# Antibody Fv variants against a DUF503 domain-containing protein

The target is a DUF503 domain-containing protein from Syntrophomonadaceae.

Target sequence: MEVIIMYILYGSANIYLPYSSSLKDKRKIIQSIIARIRKRFNISIAEVEFNDLRQRGKLGFAAVAASYGEAELFLTSIKEVLDLHLDDIEITDFDYKILS

Starting Fv, numbered sequentially along each chain: VH: EVQLVQSGPEVKKPGASIKVSCRASGYTWTSYAVTWVRQAPGQGLEWMGWIRTHFGLQNSAQKFQGRVTMTTDTSTSTAYMEVRSLRSDDTAVYYCARLYYSRKYKKLSLYWGQGTLVTVSS VL: DIVMTQSPLSLPVTLGQPASISCRSSRGLDDEDEEPLINWFQQRPGQSPRRLIHNADRRDSGVPDRFSGSGSRTDFTLKISRVEAEDVGVYYCMQKDDKIYTFGQGTKVEIK

All structures and binding changes described here are computational predictions, not measurements.

## 1. Light-chain D33Y

According to the model, light-chain D33Y likely has no appreciable effect on binding. This CDR-L1 residue hydrogen-bonds to target S32 backbone to backbone, which tyrosine does just as aspartate did. Neighboring light-chain E34 loses its salt bridge with target R36 at no evident cost. The starting design remains the reference.

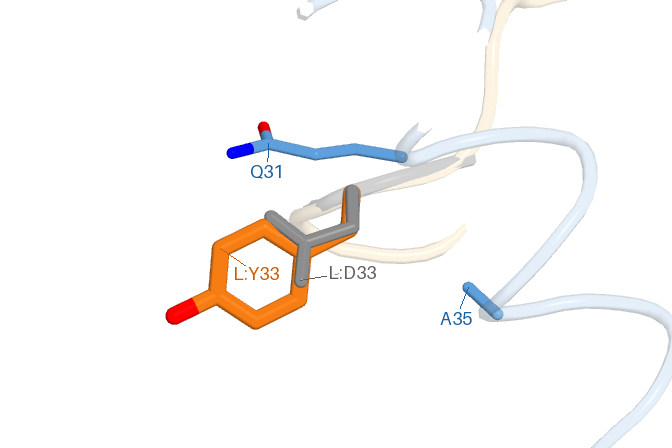
Light-chain D33Y near target Q31 and A35, with the old side chain in gray, the new one in orange and target residues in blue. Throughout, dashed lines are the polar contacts of just the one model drawn; the text goes by what most predictions agree on, which may be fewer bonds.

## 2. Heavy-chain L57F and light-chain K99R

With heavy-chain L57F and light-chain K99R, the predicted association with the target deteriorates sharply. In CDR-H2, F57 keeps leucine's packing against target K79 and E80 and also reaches T76. In CDR-L3, R99 resembles lysine, pairing with target E80 while lying near the like-charged R40. Light-chain D33 loses its backbone bond to target S32, but the contacts do not explain so large a decline or assign it to either mutation.

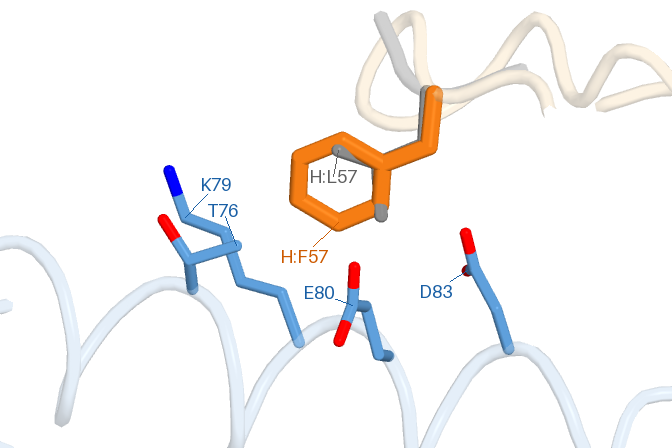
Heavy-chain L57F with target T76, K79, E80 and D83.

## 3. Heavy-chain H54M and light-chain E35D

Relative to the reference, heavy-chain H54M with light-chain E35D seems to leave predicted complex formation unaffected. M54 in CDR-H2 packs against target I91 as histidine did. D35 in CDR-L1 retains the salt bridge with target K28 and the backbone bonds to S32 and R36. It also lies near the like-charged target D88, which a new salt bridge from light-chain R58 may offset. Neither mutation is carried forward.

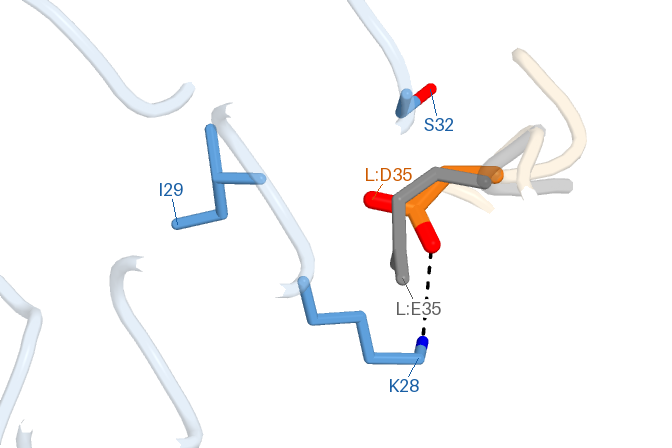
Light-chain E35D with target K28, I29 and S32.

## 4. Light-chain K96N

Once light-chain K96N is made, the binder is expected to grip the target far more loosely than the reference does. K96 in CDR-L3 packs against target L84, hydrogen-bonds to its backbone and forms a salt bridge with D87. Asparagine is shorter and neutral, so it probably cannot serve both partners. The variant has no reliable modelled placement.

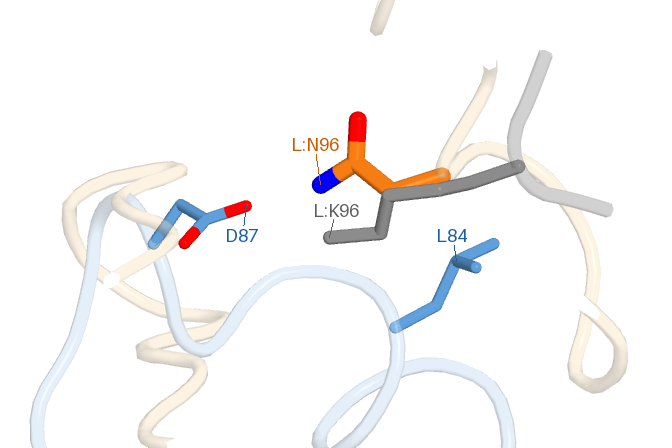
Light-chain K96N overlaid on the reference pose, with target L84 and D87.

## 5. Light-chain D33N and E34D

With light-chain D33N and E34D in CDR-L1, the modelled interaction is severely undermined. N33 loses the backbone bond to target S32 and only grazes that helix. D34 still packs against target R36 but forfeits glutamate's salt bridges with R36 and K39, perhaps through shorter reach. Target K28 switches partners from light-chain E35 to D57, and light-chain R58 meets target I29, suggesting a wider shift that cannot be traced to one mutation.

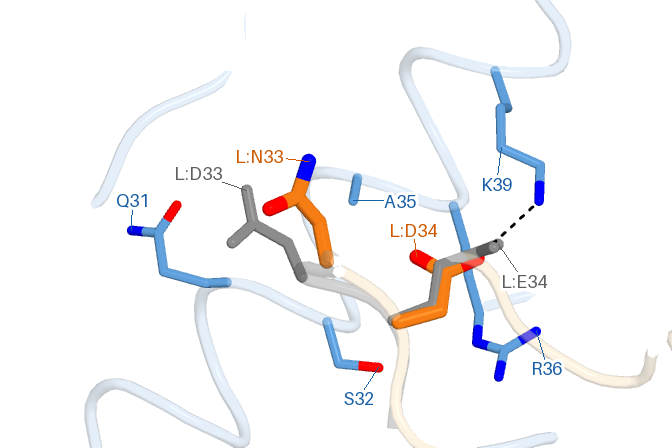
Light-chain D33N and E34D with target Q31, S32, A35, R36 and K39.

## 6. Heavy-chain R52L

From what the model says, heavy-chain R52L likely diminishes binding greatly. R52 in CDR-H2 lies against target D83, where a positive side chain complements the acid. Leucine offers neither charge nor hydrogen bonds, a plausible cause of the decline, although the complex is too uncertain for its contacts to be read.

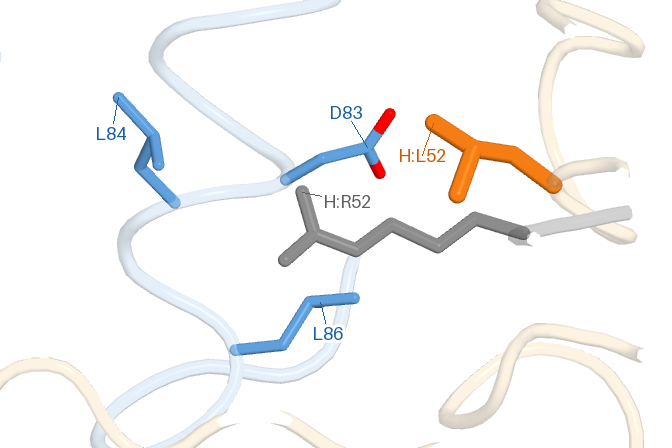
Heavy-chain R52L with target D83, L84 and L86.

## 7. Light-chain D33L and D97M

With light-chain D33L and D97M, predicted association seems to deteriorate. L33 lacks the backbone bond to target S32. In CDR-L3, D97 only brushes target L84, and methionine brushes R36 instead, so neither new hydrophobic side chain finds substantial packing. Contacts gained by heavy-chain Y32 with target E90, and by light-chain R58 with target I29 and D88, apparently do not compensate.

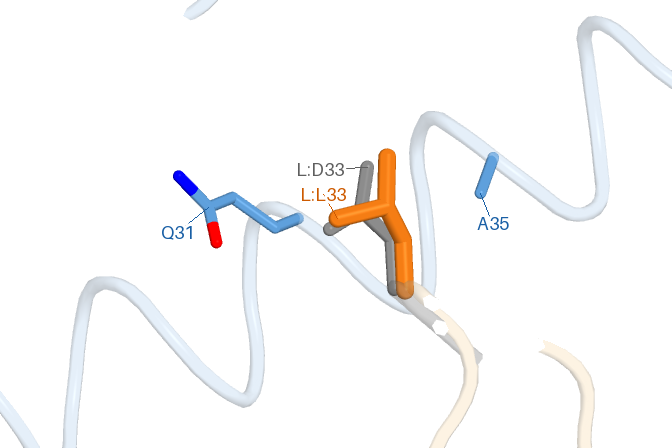
Light-chain D33L with target Q31 and A35.

## 8. Heavy-chain R103K

Compared with the reference, heavy-chain R103K is predicted to strongly disfavor complex formation. R103 in CDR-H3 forms a salt bridge with E90 on a target strand, and the lysine variant cannot be positioned with confidence. Since the charge is conserved, arginine's reach or its broad hydrogen-bonding guanidinium group may be what matters.

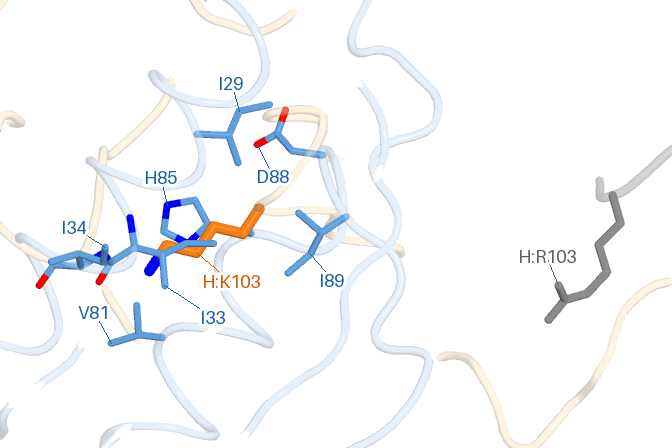
Heavy-chain R103K overlaid on the reference pose, with target I29, I33, I34, V81, H85, D88 and I89.

## 9. Heavy-chain F55I and light-chain D98R

Once heavy-chain F55I and light-chain D98R are made, the computed grip on the target is much looser. F55 in CDR-H2 spans a target helix and strand, covering K79, L82, D83, I91 and F94, whereas isoleucine reaches only K79 and E80. In CDR-L3, the charge reversal removes the salt bridge with target R40 and leaves R98 without a stable partner. Light-chain E34 and E35 also lose their bridges to target R36 and K28, respectively. Either mutation could be responsible.

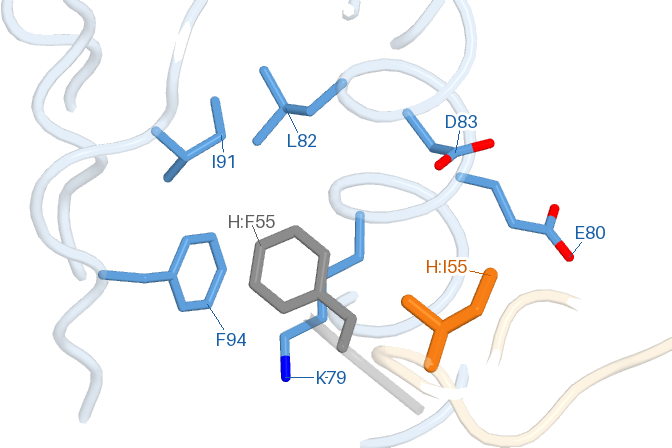
Heavy-chain F55I with target K79, E80, L82, D83, I91 and F94.

## 10. Light-chain K96V

When light-chain K96V is introduced, the predicted interaction is heavily undermined, and no dependable pose emerges. Valine can neither hydrogen-bond through its side chain to the target L84 backbone nor pair with D87. Together with K96N, this suggests that the position needs length and positive charge, which neither a small polar nor a small hydrophobic residue supplies.

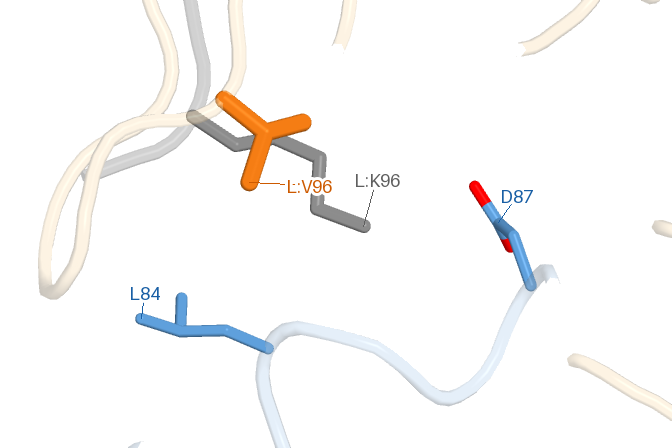
Light-chain K96V with target L84 and D87.

## 11. Heavy-chain L57A and light-chain D33A

By the model's account, heavy-chain L57A with light-chain D33A likely diminishes binding substantially. A57 gives up leucine's packing against target K79 and E80, while A33 loses the S32 backbone bond and merely skims K39. Light-chain E34 loses its bridge to target K39, and light-chain E35 its links to K28 and the S32 hydrogen bond. CDR-L1 thus appears to loosen, but the two mutations' effects cannot be separated.

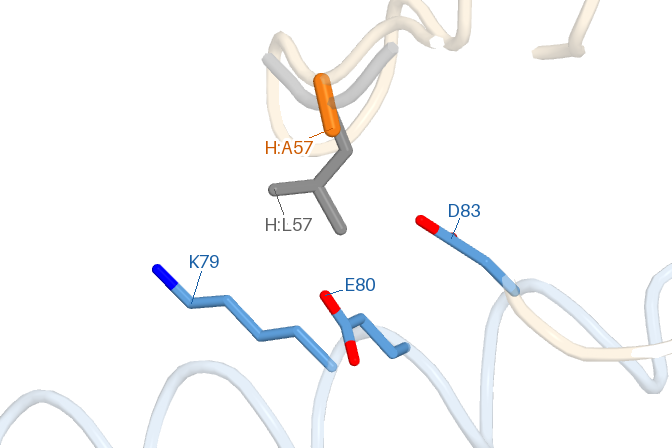
Heavy-chain L57A with target K79, E80 and D83.

## 12. Light-chain D97F

With light-chain D97F, the modelled association deteriorates markedly, leaving the binder's placement uncertain. The slight contact between D97 and target L84 does not explain this. One possibility is that a bulky ring disturbs CDR-L3, where the flanking K96 and D98 both form salt bridges with the target.

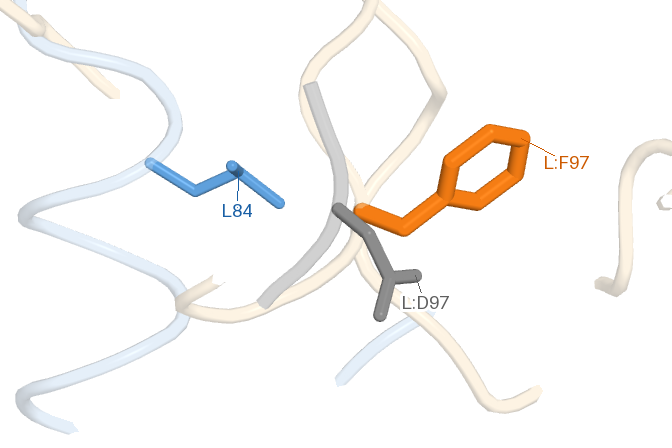
Light-chain D97F overlaid on the reference pose, with target L84.

## 13. Light-chain E34D and D97S

Relative to the reference, light-chain E34D with D97S seems to disfavor complex formation in the model. S97 remains marginal to target L84. D34 keeps the salt bridge with target K39 but loses R36, while light-chain D33 and E35 lose their hydrogen bonds to target S32 and E35 its bridge to K28. Both variants containing E34D fare worse, consistent with a preference for the longer acid, though neither isolates it.

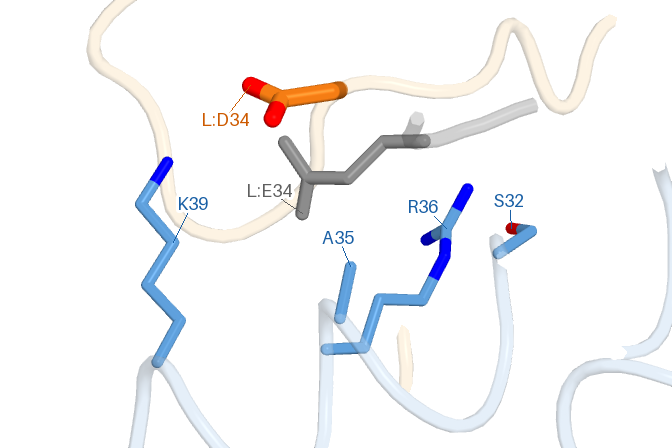
Light-chain E34D with target S32, A35, R36 and K39.

## 14. Heavy-chain R52I

Once heavy-chain R52I is made, the binder is predicted to hold the target far more loosely. Isoleucine still packs against target D83, though light-chain E35 loses its bridge to target K28. Read alongside R52L, the result suggests that hydrophobic contact cannot replace arginine's positive, polar tip beside this acid.

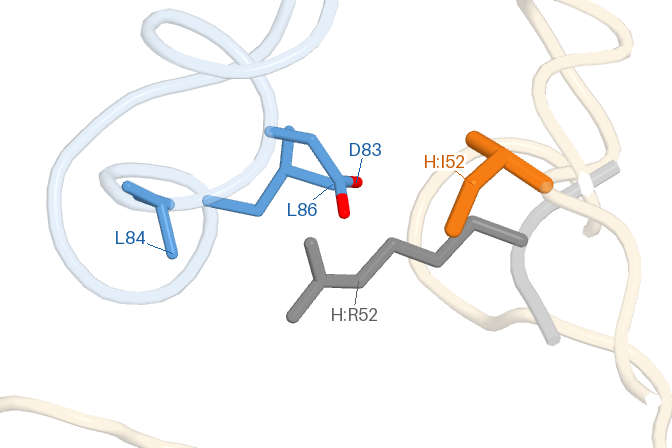
Heavy-chain R52I with target D83, L84 and L86.

## 15. Light-chain L37E

With light-chain L37E in place, the computed interaction is greatly undermined, and the model settles on no credible arrangement. L37 in CDR-L1 packs between target R36 and L84. Glutamate could in principle pair with the arginine, but losing nonpolar packing and placing a charge against L84 probably costs more.

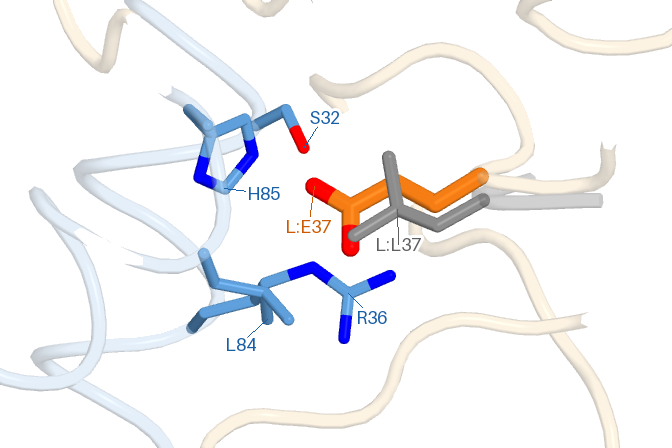
Light-chain L37E overlaid on the reference pose, with target S32, R36, L84 and H85.

## 16. Heavy-chain L99P

From what the model says, heavy-chain L99P likely diminishes binding. L99 in CDR-H3 packs against target L86, whereas proline makes no consistent contact. The loss of this hydrophobic pairing is the simplest explanation, although proline may also constrain the loop. The reference is still the starting design.

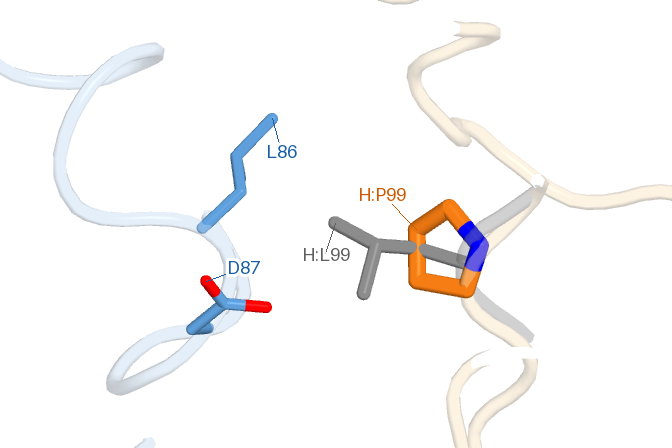
Heavy-chain L99P with target L86 and D87.

## 17. Heavy-chain F55W and Y101K

With heavy-chain F55W and Y101K, predicted association seems to improve, and this variant becomes the reference. W55 keeps an aromatic ring against target K79, D83, I91 and F94, though not L82. In CDR-H3, K101 trades tyrosine's packing on target Y16 and P18 for hydrogen bonds to the backbone of L86 and I89. Lysine's amino group suits carbonyl oxygens such as those exposed at the end of a helix.

Elsewhere in the heavy chain, R103 gains packing on target E90, K107 takes over from L108 in the backbone bond to target Y19, and L57 leaves target K79 and E80. The improvement belongs to the pair, since neither mutation is tested alone.

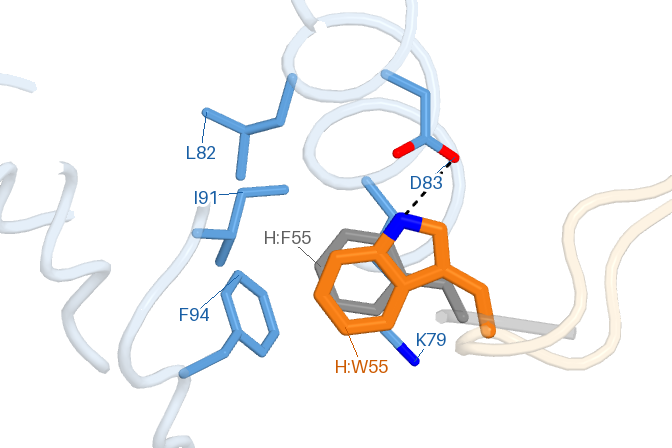
Heavy-chain F55W with target K79, L82, D83, I91 and F94.

## 18. Light-chain E35L

Relative to the new reference, light-chain E35L is predicted to favor complex formation, and it is retained. Leucine gives up the salt bridge with target K28 but keeps the packing on K28 and S32 and the backbone bonds to S32 and R36, while adding contact with I29. Light-chain R58 also no longer sits near the like-charged target K28. Nonpolar packing appears to be worth more here than the ion pair, so losing that bridge probably does not by itself explain the earlier declines.

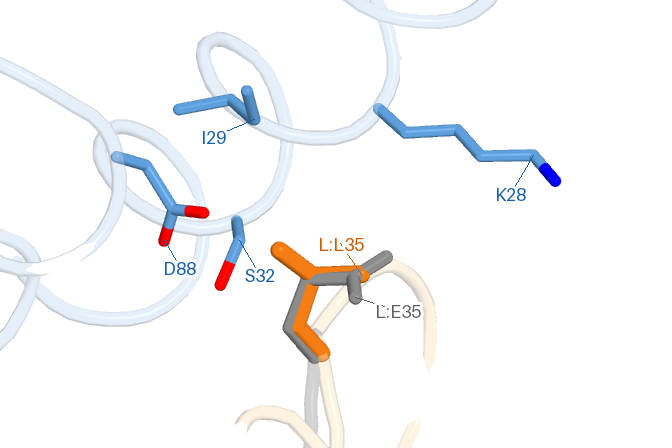
Light-chain E35L with target K28, I29, S32 and D88.

## Final design and target preferences

The best design carries heavy-chain F55W and Y101K and light-chain E35L. Its interface is confidently modelled, and it is predicted to bind far better than the starting design.

Final Fv: VH: EVQLVQSGPEVKKPGASIKVSCRASGYTWTSYAVTWVRQAPGQGLEWMGWIRTHWGLQNSAQKFQGRVTMTTDTSTSTAYMEVRSLRSDDTAVYYCARLYKSRKYKKLSLYWGQGTLVTVSS VL: DIVMTQSPLSLPVTLGQPASISCRSSRGLDDEDELPLINWFQQRPGQSPRRLIHNADRRDSGVPDRFSGSGSRTDFTLKISRVEAEDVGVYYCMQKDDKIYTFGQGTKVEIK

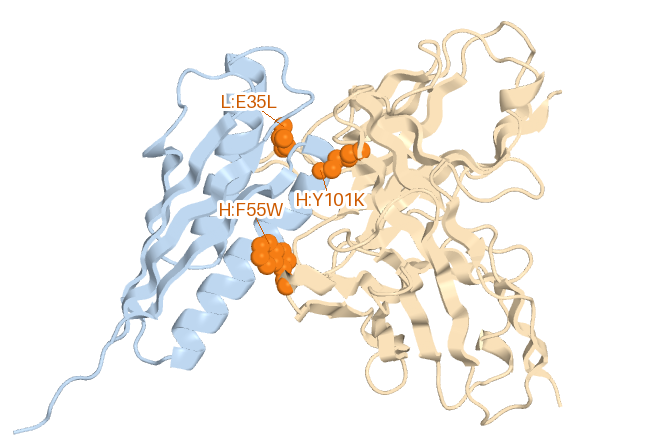
The final complex, with the target in pale blue, the binder in pale orange and the side chains that differ from the start as orange spheres.

The predictions favor long, positive side chains facing the target's acidic stretch. In the final model, heavy-chain R52 pairs with target D83, heavy-chain R103 with target E90, and light-chain K96 with target D87, which light-chain framework R51 also engages. Heavy-chain K101 bonds to the nearby target backbone. The target's basic helix is met by acids, with light-chain E34 facing R36 and K39, light-chain D31 facing K39, and light-chain D98 facing R40.

Around these charges, the model favors a large aromatic at heavy-chain 55, where tryptophan covers target I91 and F94 and also hydrogen-bonds to D83. Leucine suits heavy-chain 99 against target L86, light-chain 37 against R36 and L84, and light-chain 35 against K28, I29 and S32. Light-chain 33 tolerates tyrosine, and heavy-chain 54 tolerates methionine in the one combination tried.

The predictions argue against neutral replacements for heavy-chain R52 or light-chain K96, and against even lysine for heavy-chain R103. They also disfavor glutamate at light-chain 37, phenylalanine at light-chain 97 and proline at heavy-chain 99. Shortening light-chain E34, reversing the charge of light-chain D98 and shrinking heavy-chain 55 look unfavorable as well, although that evidence comes only from paired mutations.